The starting design was an 86-residue minibinder of three helices, set against a DNA primase/nucleoside triphosphatase C-terminal domain-containing protein from an unclassified Bacillus. The effects described here come from structure prediction, so both poses and outcomes may differ from real binding.

Target sequence, possibly a single domain of the protein: MQTYAEPYISHEIEDFVKRRIGRSSSNKCTGLKLYRTYKSWCSEYNTLPKSRNKFYDSLEKDFKKIRDKKYGIIFLGVRLR

Starting binder: LMTRKHQLKIFEELAKRLPKTSDERKTAERLISAYKDANKELKKLLKKDDDDDDKIIKKAAKTFKKVKKLFKELNEIFDKFEKRNQ

Here is the predicted structure of the unmutated complex.
């Protein structure tokens, strides 16, 4: 079998975080931009994304979430890499 | 970790190793075309931004199931060929 293991189609949110998110005290990112990037990453790796709310819940384990009246949900200390 | 593009390239290269006139090669080429099309459909679905997440994810799950089936069928063809060539 050339490709191994489990069909490489299912990845956890934590895998996305490890690969695409870095800690940066001077940065912040909207939840919407983070979720869009997560969906794009899932498409690239043939992974079915979780819902937006489940994605936010997972990110809250590592990054502070605030609600902004103008921009909606924002995660602090996050940069996309 | 392997992207869908890299997996597609591997399948295309493996199909070239099958004998040109074989039924296996013809079948593999058909399945590779279907795999490519299903992956494009999945990409389109996941780019949508304006819908209920649950609806998009349900539609994508159908396409994802098709992708998994095609992936399995391709691996079966190439596993058989590898065993014969040992």
């Amino acid at each position: 079998m050339q490709t191994y293991a489990e069909p490489y189609i299912s990845h956890e949110i934590e895998d996305f975080v490890k690969r695409r998110i870095g800690r940066s005290s001077s940065n912040k990112c909207t939840g919407l931009k983070l979720y869009r990037t997560y969906k794009s990453w899932c498409s690239e790796y043939n992974t079915l994304p979780k819902s937006r709310n489940k994605f936010y819940d997972s990110l809250e384990k590592d990054f502070k979430k605030i609600r902004d009246k103008k921009y909606g949900i924002i995660f602090l200390g996050v940069r996309l890499r | 970790l392997m992207t869908r593009k890299h997996q597609l390239k591997i399948f295309e290269e493996l199909a070239k190793r099958l004998p040109k006139t074989s039924d296996e090669r013809k079948t593999a080429e058909r399945l590779i075309s279907a795999y490519k099309d299903a992956n494009k459909e999945l990409k389109k679905l996941l780019k949508k931004d304006d819908d209920d997440d649950d609806k998009i994810i349900k539609k994508a799950a159908k396409t994802f199931k098709k992708v998994k089936k095609l992936f399995k069928e391709l691996n079966e063809i190439f596993d058989k060929f590898e065993k014969r060539n040992q």

The binder's third helix lay along a target loop, with Ile57, Ala61 and Phe64 gathered around the target's Leu48. Nearby, binder residues Asp49 and Asp53 formed salt bridges to target residues Arg36 and Arg52, respectively. Leu46 of the second helix rested on the target's Ser43 and Pro49, while the binder's N-terminus lay against His11, Glu44 and Tyr45 of the target.

## Step 1: Phe71His

Phe71His left predicted affinity about the same. On the binder's third helix, the phenyl ring had rested against the target's Pro7, whereas the more polar histidine found no lasting partner. That ring contact apparently contributed little, and the starting sequence remained the working design.

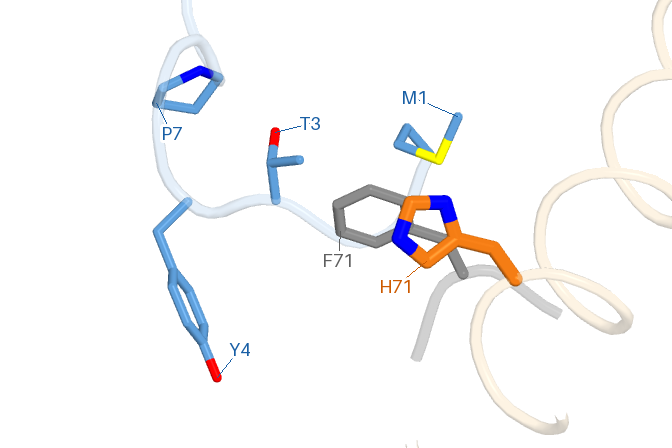
Phe71His near target Thr3, Tyr4 and Pro7, with the old side chain in gray, the new one in orange and target residues in blue. Only one of the repeated predictions is pictured each time, with dashes for its possible hydrogen bonds; the text goes by what most predictions agree on, which may be fewer bonds.

## Step 2: Asp49His/Asp53Val

With Asp49His/Asp53Val, predicted affinity fell sharply, and the pair was discarded. Asp49, in the binder loop before the third helix, and Asp53, on that helix, had each paired with a target arginine. Both negative charges were now gone, and the binder could not be placed reliably. Lost charge pairing was a likely cause, although the share of each mutation was unknown.

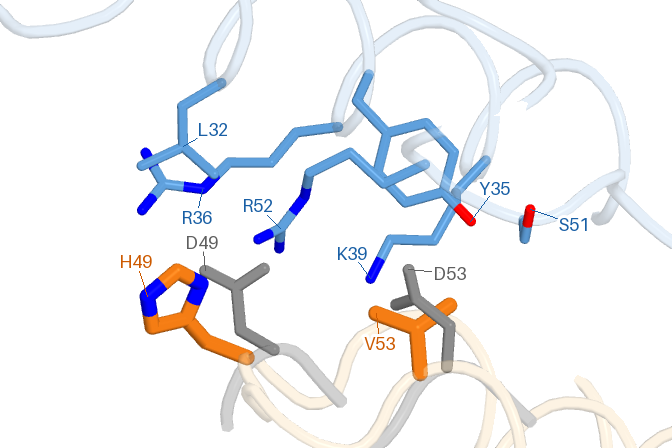
Asp49His/Asp53Val with target Tyr35, Arg36, Lys39 and Arg52.

## Step 3: Leu42Val/Asp49Trp

Leu42Val/Asp49Trp came out behind in the prediction and was dropped. Leu42, on the binder's second helix, had only grazed the target's Asn46. Tryptophan put a bulky, neutral ring in place of the carboxylate that had paired with target Arg36. No dependable pose emerged, and either the missing salt bridge or the shorter, less helix-friendly valine could have been responsible.

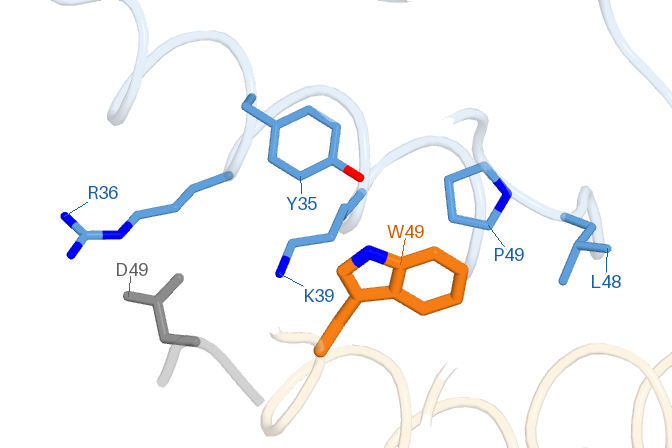
Asp49Trp, overlaid on the earlier design's pose, beside target Tyr35, Arg36 and Lys39.

## Step 4: Asn39Asp/Phe64Ala

The calculation disfavored Asn39Asp/Phe64Ala, so the working design stood. The binder's Phe64 had covered target Asn46, Thr47 and Leu48, a surface that alanine's methyl group could hardly fill. On the second helix, aspartate added a charge where Asn39 had lightly brushed target Asn46. Either change might explain why the variant had no well-defined position on the target.

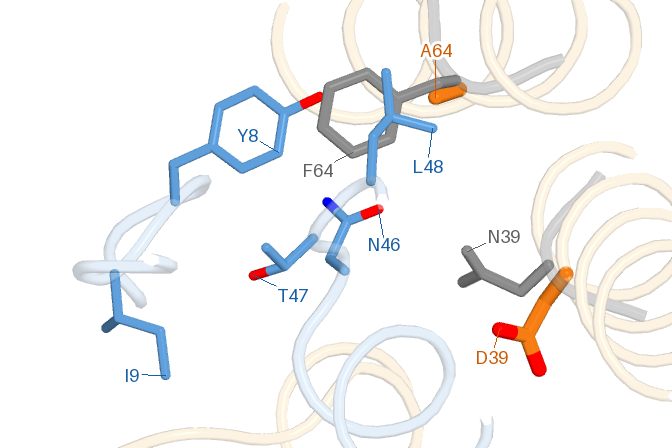
Asn39Asp/Phe64Ala with target Tyr8, Asn46, Thr47 and Leu48.

## Step 5: Phe71Tyr

Phe71Tyr came out roughly level in the prediction and was not kept. Tyrosine preserved the contact with target Pro7, added packing against Tyr4 and Glu6, and hydrogen-bonded to the target backbone at Tyr4 and Ala5. These extra contacts brought no evident benefit, perhaps because the new hydrogen bonds merely replaced bonds to water.

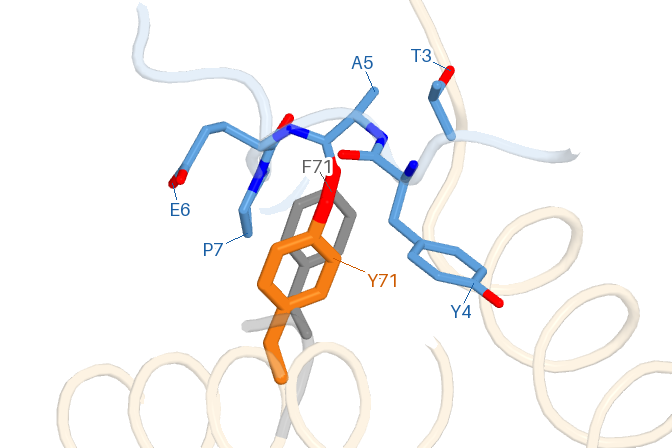
Phe71Tyr beside the target segment from Thr3 to Pro7.

## Step 6: Asn39Ser/Phe64Leu

Asn39Ser/Phe64Leu was predicted to bind more tightly and became the working design. The binder's Ser39 made a hydrogen bond to target Asn46, which the longer asparagine had scarcely touched. Leu64 retained the packing on target Asn46, Thr47 and Leu48 and also reached Tyr8. Binder Leu42 settled against Asn46 too, while the N-terminus lost contacts with target Arg19 and Glu44. A small hydroxyl and a compact hydrophobic group seemed to suit this loop, but neither mutation was tested alone.

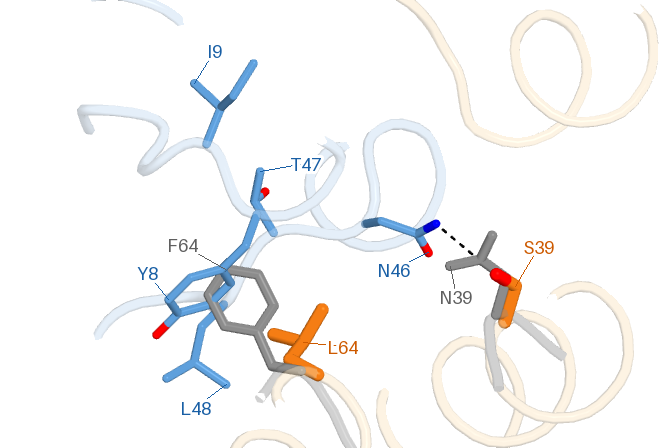
Asn39Ser/Phe64Leu with target Tyr8, Asn46, Thr47 and Leu48.

## Step 7: Thr3Trp/Lys68Ile

Thr3Trp/Lys68Ile gave a much poorer predicted binder and was set aside. Thr3, near the binder's N-terminus, had lain against target Tyr45, and Lys68, on the third helix, against target Tyr8. The variant yielded no trustworthy pose. Tryptophan may have crowded its site, or the branched isoleucine may have lacked lysine's flexible reach.

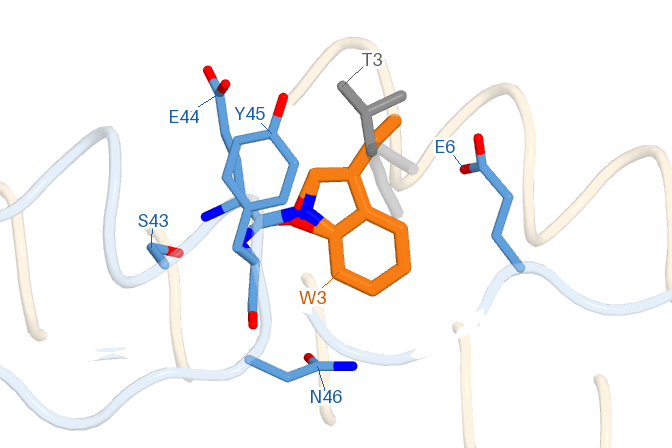
Thr3Trp near target Glu44, Tyr45 and Asn46.

## Step 8: Ile10Val

Predicted affinity was essentially unchanged by Ile10Val, which was not carried forward. Trimming one carbon from this first-helix side chain removed its steady contact with target Tyr4, and binder Leu1 also slipped off target His11. Neither contact appeared to matter much in this design.

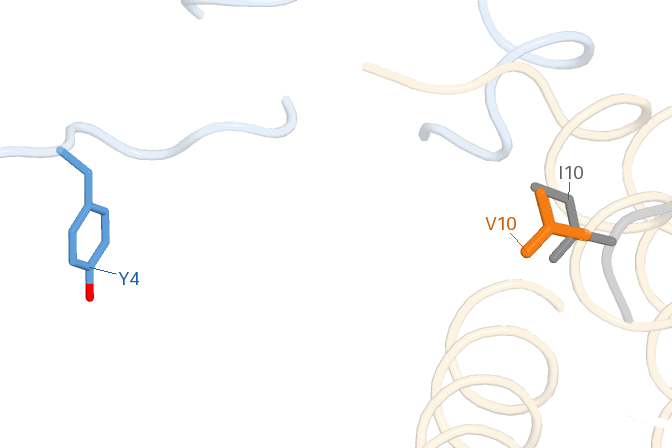
Ile10Val beside target Tyr4.

## Step 9: Asp53Gly/Leu64Met

Asp53Gly/Leu64Met was predicted to bind more weakly and was dropped. Glycine gave up a salt bridge and a backbone hydrogen bond to target Arg52, along with packing on target Tyr35. Methionine still covered the target loop but missed Tyr8, and binder Ala61 lost touch with target Leu48. The lost charge pair and glycine's tendency to loosen helices were plausible causes, though methionine may have contributed.

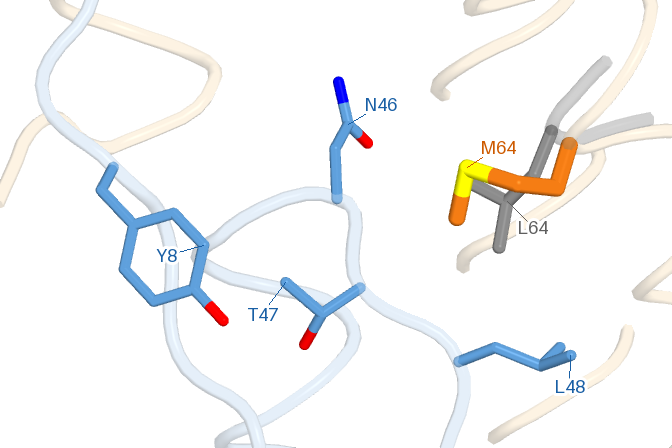
Leu64Met with target Tyr8, Asn46, Thr47 and Leu48.

## Step 10: Lys43Ile/Ile57Val

Predicted affinity fell with Lys43Ile/Ile57Val, and the working design stayed as it was. On the second helix, Lys43 had leaned on target Ser43, which isoleucine hardly reached. On the third, valine kept contact with target Leu48 but lost Ser51. Binder Asp53 also lost its hydrogen bond to the backbone of target Arg52. Both replacements had less reach, which may have loosened this end of the interface.

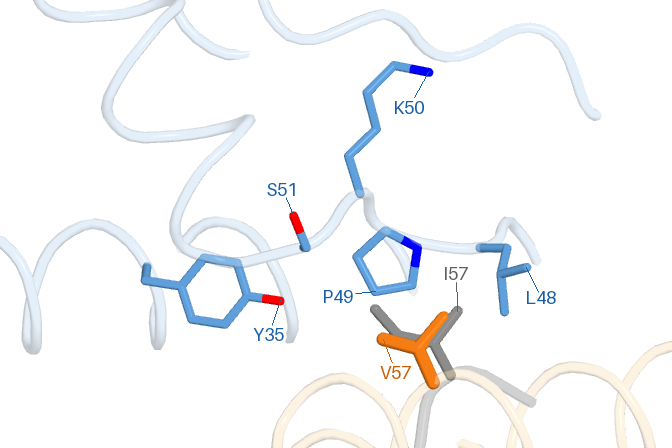
Ile57Val near target Leu48, Pro49 and Ser51.

## Step 11: Leu1His/Ser39Asp

Leu1His/Ser39Asp came out far behind in the prediction and was discarded. The binder's Leu1 had rested on target His11 and Tyr45, and its Ser39 had bonded to target Asn46. With both replaced, the pose became uncertain. Aspartate at position 39 had now appeared in two disfavored variants, suggesting that a negative charge fitted poorly there, although another mutation accompanied it each time.

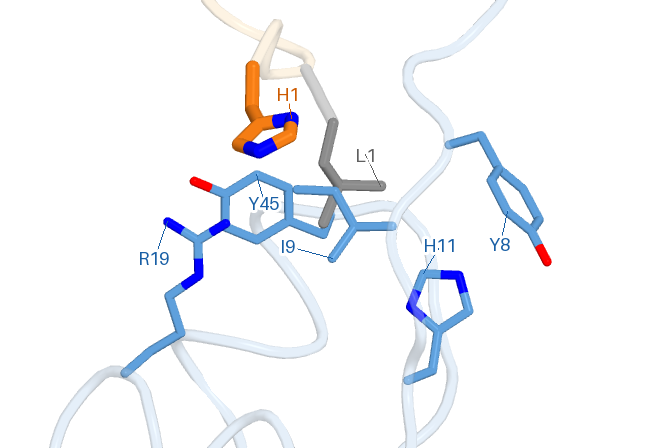
Leu1His with target His11, Arg19 and Tyr45.

## Step 12: Leu46Ala/Leu64Met

Leu46Ala/Leu64Met was strongly disfavored by the calculation and was not kept. Leu46, on the second helix, had packed against target Ser43 and Pro49 and bonded through its backbone to target Lys39. Alanine only skimmed that surface. Methionine again missed target Tyr8, and binder Tyr35 and Ser39 both lost their hydrogen bonds to target Asn46. New contacts near the binder's N-terminus did not compensate. Leu46 may have helped seat the second helix, but its effect was not isolated.

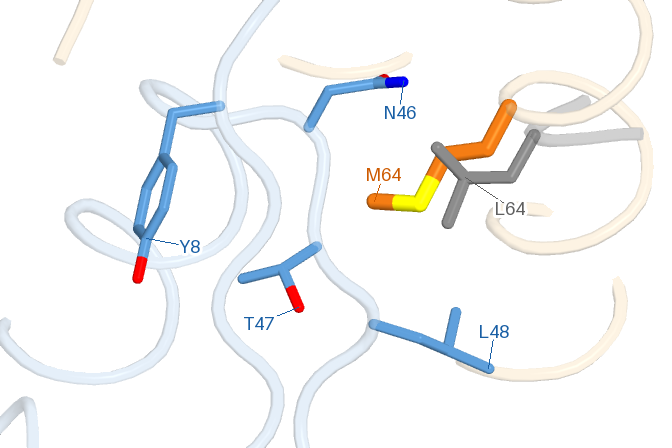
Leu64Met beside target Tyr8 and the loop from Asn46 to Leu48.

## Step 13: Lys43Arg/Lys68Glu

Lys43Arg/Lys68Glu made little difference to predicted binding, and both lysines stayed in the working design. Arginine kept the positive charge but only brushed target Ser43. Glutamate lay against target Pro7 instead of Tyr8, and binder Phe71 lost contact with target Glu6. The tolerance of a charge reversal suggested that position 68 did not depend on a positive charge.

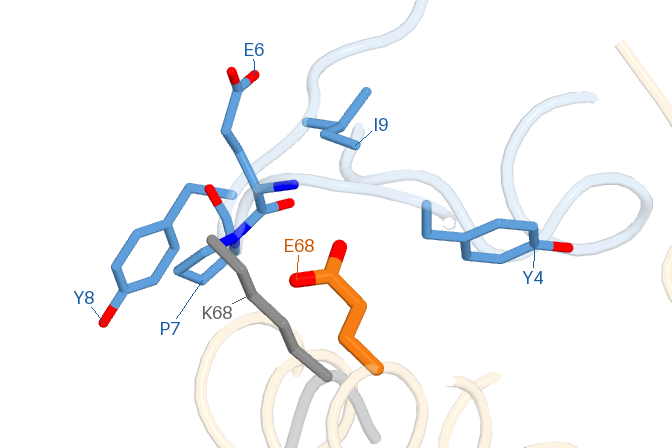
Lys68Glu near target Glu6, Pro7 and Tyr8.

## Step 14: Tyr35Asn/Leu42Gly

Tyr35Asn/Leu42Gly was predicted to bind far more weakly and was set aside. Both second-helix residues had engaged target Asn46, the tyrosine by a hydrogen bond and the leucine by packing. Their smaller replacements did neither, and binder Ser39 lost its bond to Asn46 as well. Binder Gln7 picked up a bond to that residue, but this and other new contacts apparently could not replace the original arrangement. Glycine may also have destabilized the helix.

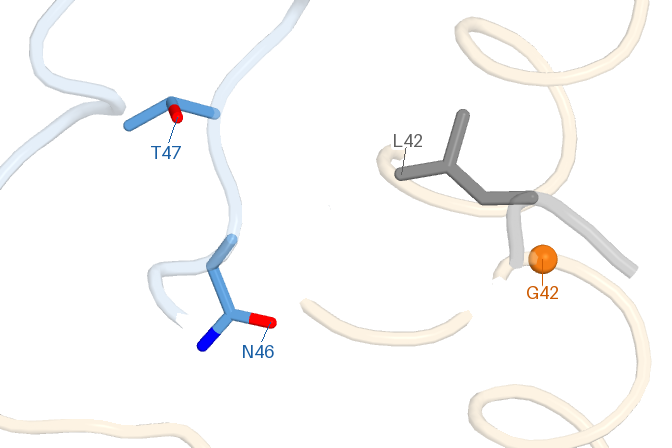
Leu42Gly beside target Asn46 and Thr47.

## Step 15: Leu42Phe/Phe71His

Leu42Phe/Phe71His came out ahead in the prediction, and both mutations entered the working design. Where leucine had met only target Asn46, the broad phenyl ring spanned Ser43, Asn46, Thr47 and Leu48. The pose shifted, bringing binder Leu46 onto target Cys42 and moving binder Leu1 from target His11 to Trp41. His71 gave up the packing along target Tyr4 to Pro7. Because Phe71His alone had been neutral in step 1, Phe42 was the likelier source of the gain, although the background had since changed.

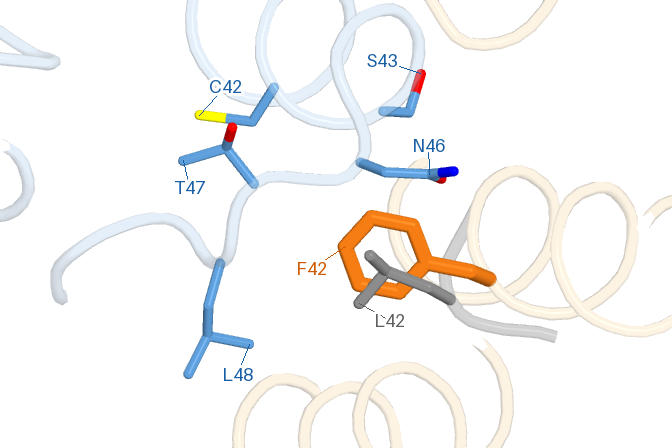
Leu42Phe with target Cys42, Ser43, Asn46, Thr47 and Leu48.

## Step 16: Leu1Ser

Predicted affinity rose with Leu1Ser, which was retained. The binder's first residue exchanged packing on target Trp41 and Tyr45 for a hydrogen bond to His11. Elsewhere, binder Leu14 met target Ala5, Arg17 bonded to the backbone of target Thr3, and Lys68 lay against target Tyr8. Binder Leu46, Ile57 and Leu64 lost contacts with target Lys39, Ser51 and Thr47, respectively. The gain belonged to this one mutation, but could have arisen from either the new bond or closer engagement of the first helix.

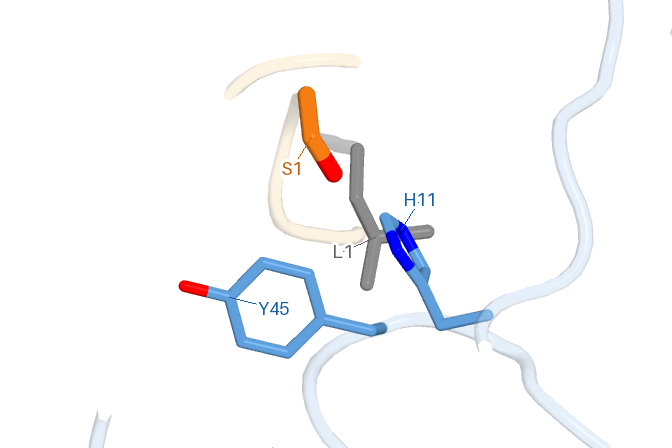
Leu1Ser near target His11 and Tyr45, with the previous binder overlaid on the new pose.

## The resulting design

The best design carried Leu1Ser/Asn39Ser/Leu42Phe/Phe64Leu/Phe71His. It was a far better predicted binder than the start, and its interface was modelled with confidence.

Final binder: SMTRKHQLKIFEELAKRLPKTSDERKTAERLISAYKDASKEFKKLLKKDDDDDDKIIKKAAKTLKKVKKLHKELNEIFDKFEKRNQ

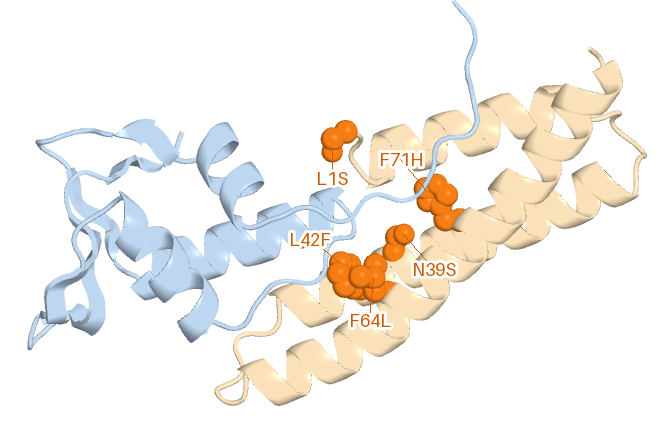
The whole final complex, with the target in pale blue, the binder in pale orange and side chains that differ from the start as orange spheres.

The predictions favored a binder that enclosed the target's Asn46 to Pro49 loop and the adjacent Ser43. On the binder, this meant a broad aromatic ring at position 42, leucines at 46 and 64, and Ile57 and Ala61 against target Leu48. The neutral hydroxyl residues Tyr35 and Ser39 supplied hydrogen bonds to target Asn46. Around this center, the favored design had an acidic residue at 53 facing target Arg52 and a small polar residue at 1 facing target His11. Binder positions 10 and 71 tolerated the substitutions tried, although in the final model His71 did touch target Tyr8 and bond to the backbone of Glu6.

The evidence on what to avoid came from paired mutations and was therefore less certain for any one position. The calculation disfavored variants that shrank binder residues 35, 42, 46 or 57, put alanine or methionine at 64, or removed the aspartates at 49 or 53. It also disfavored those carrying aspartate at 39, histidine at 1, tryptophan at 3, or isoleucine at 43 or 68.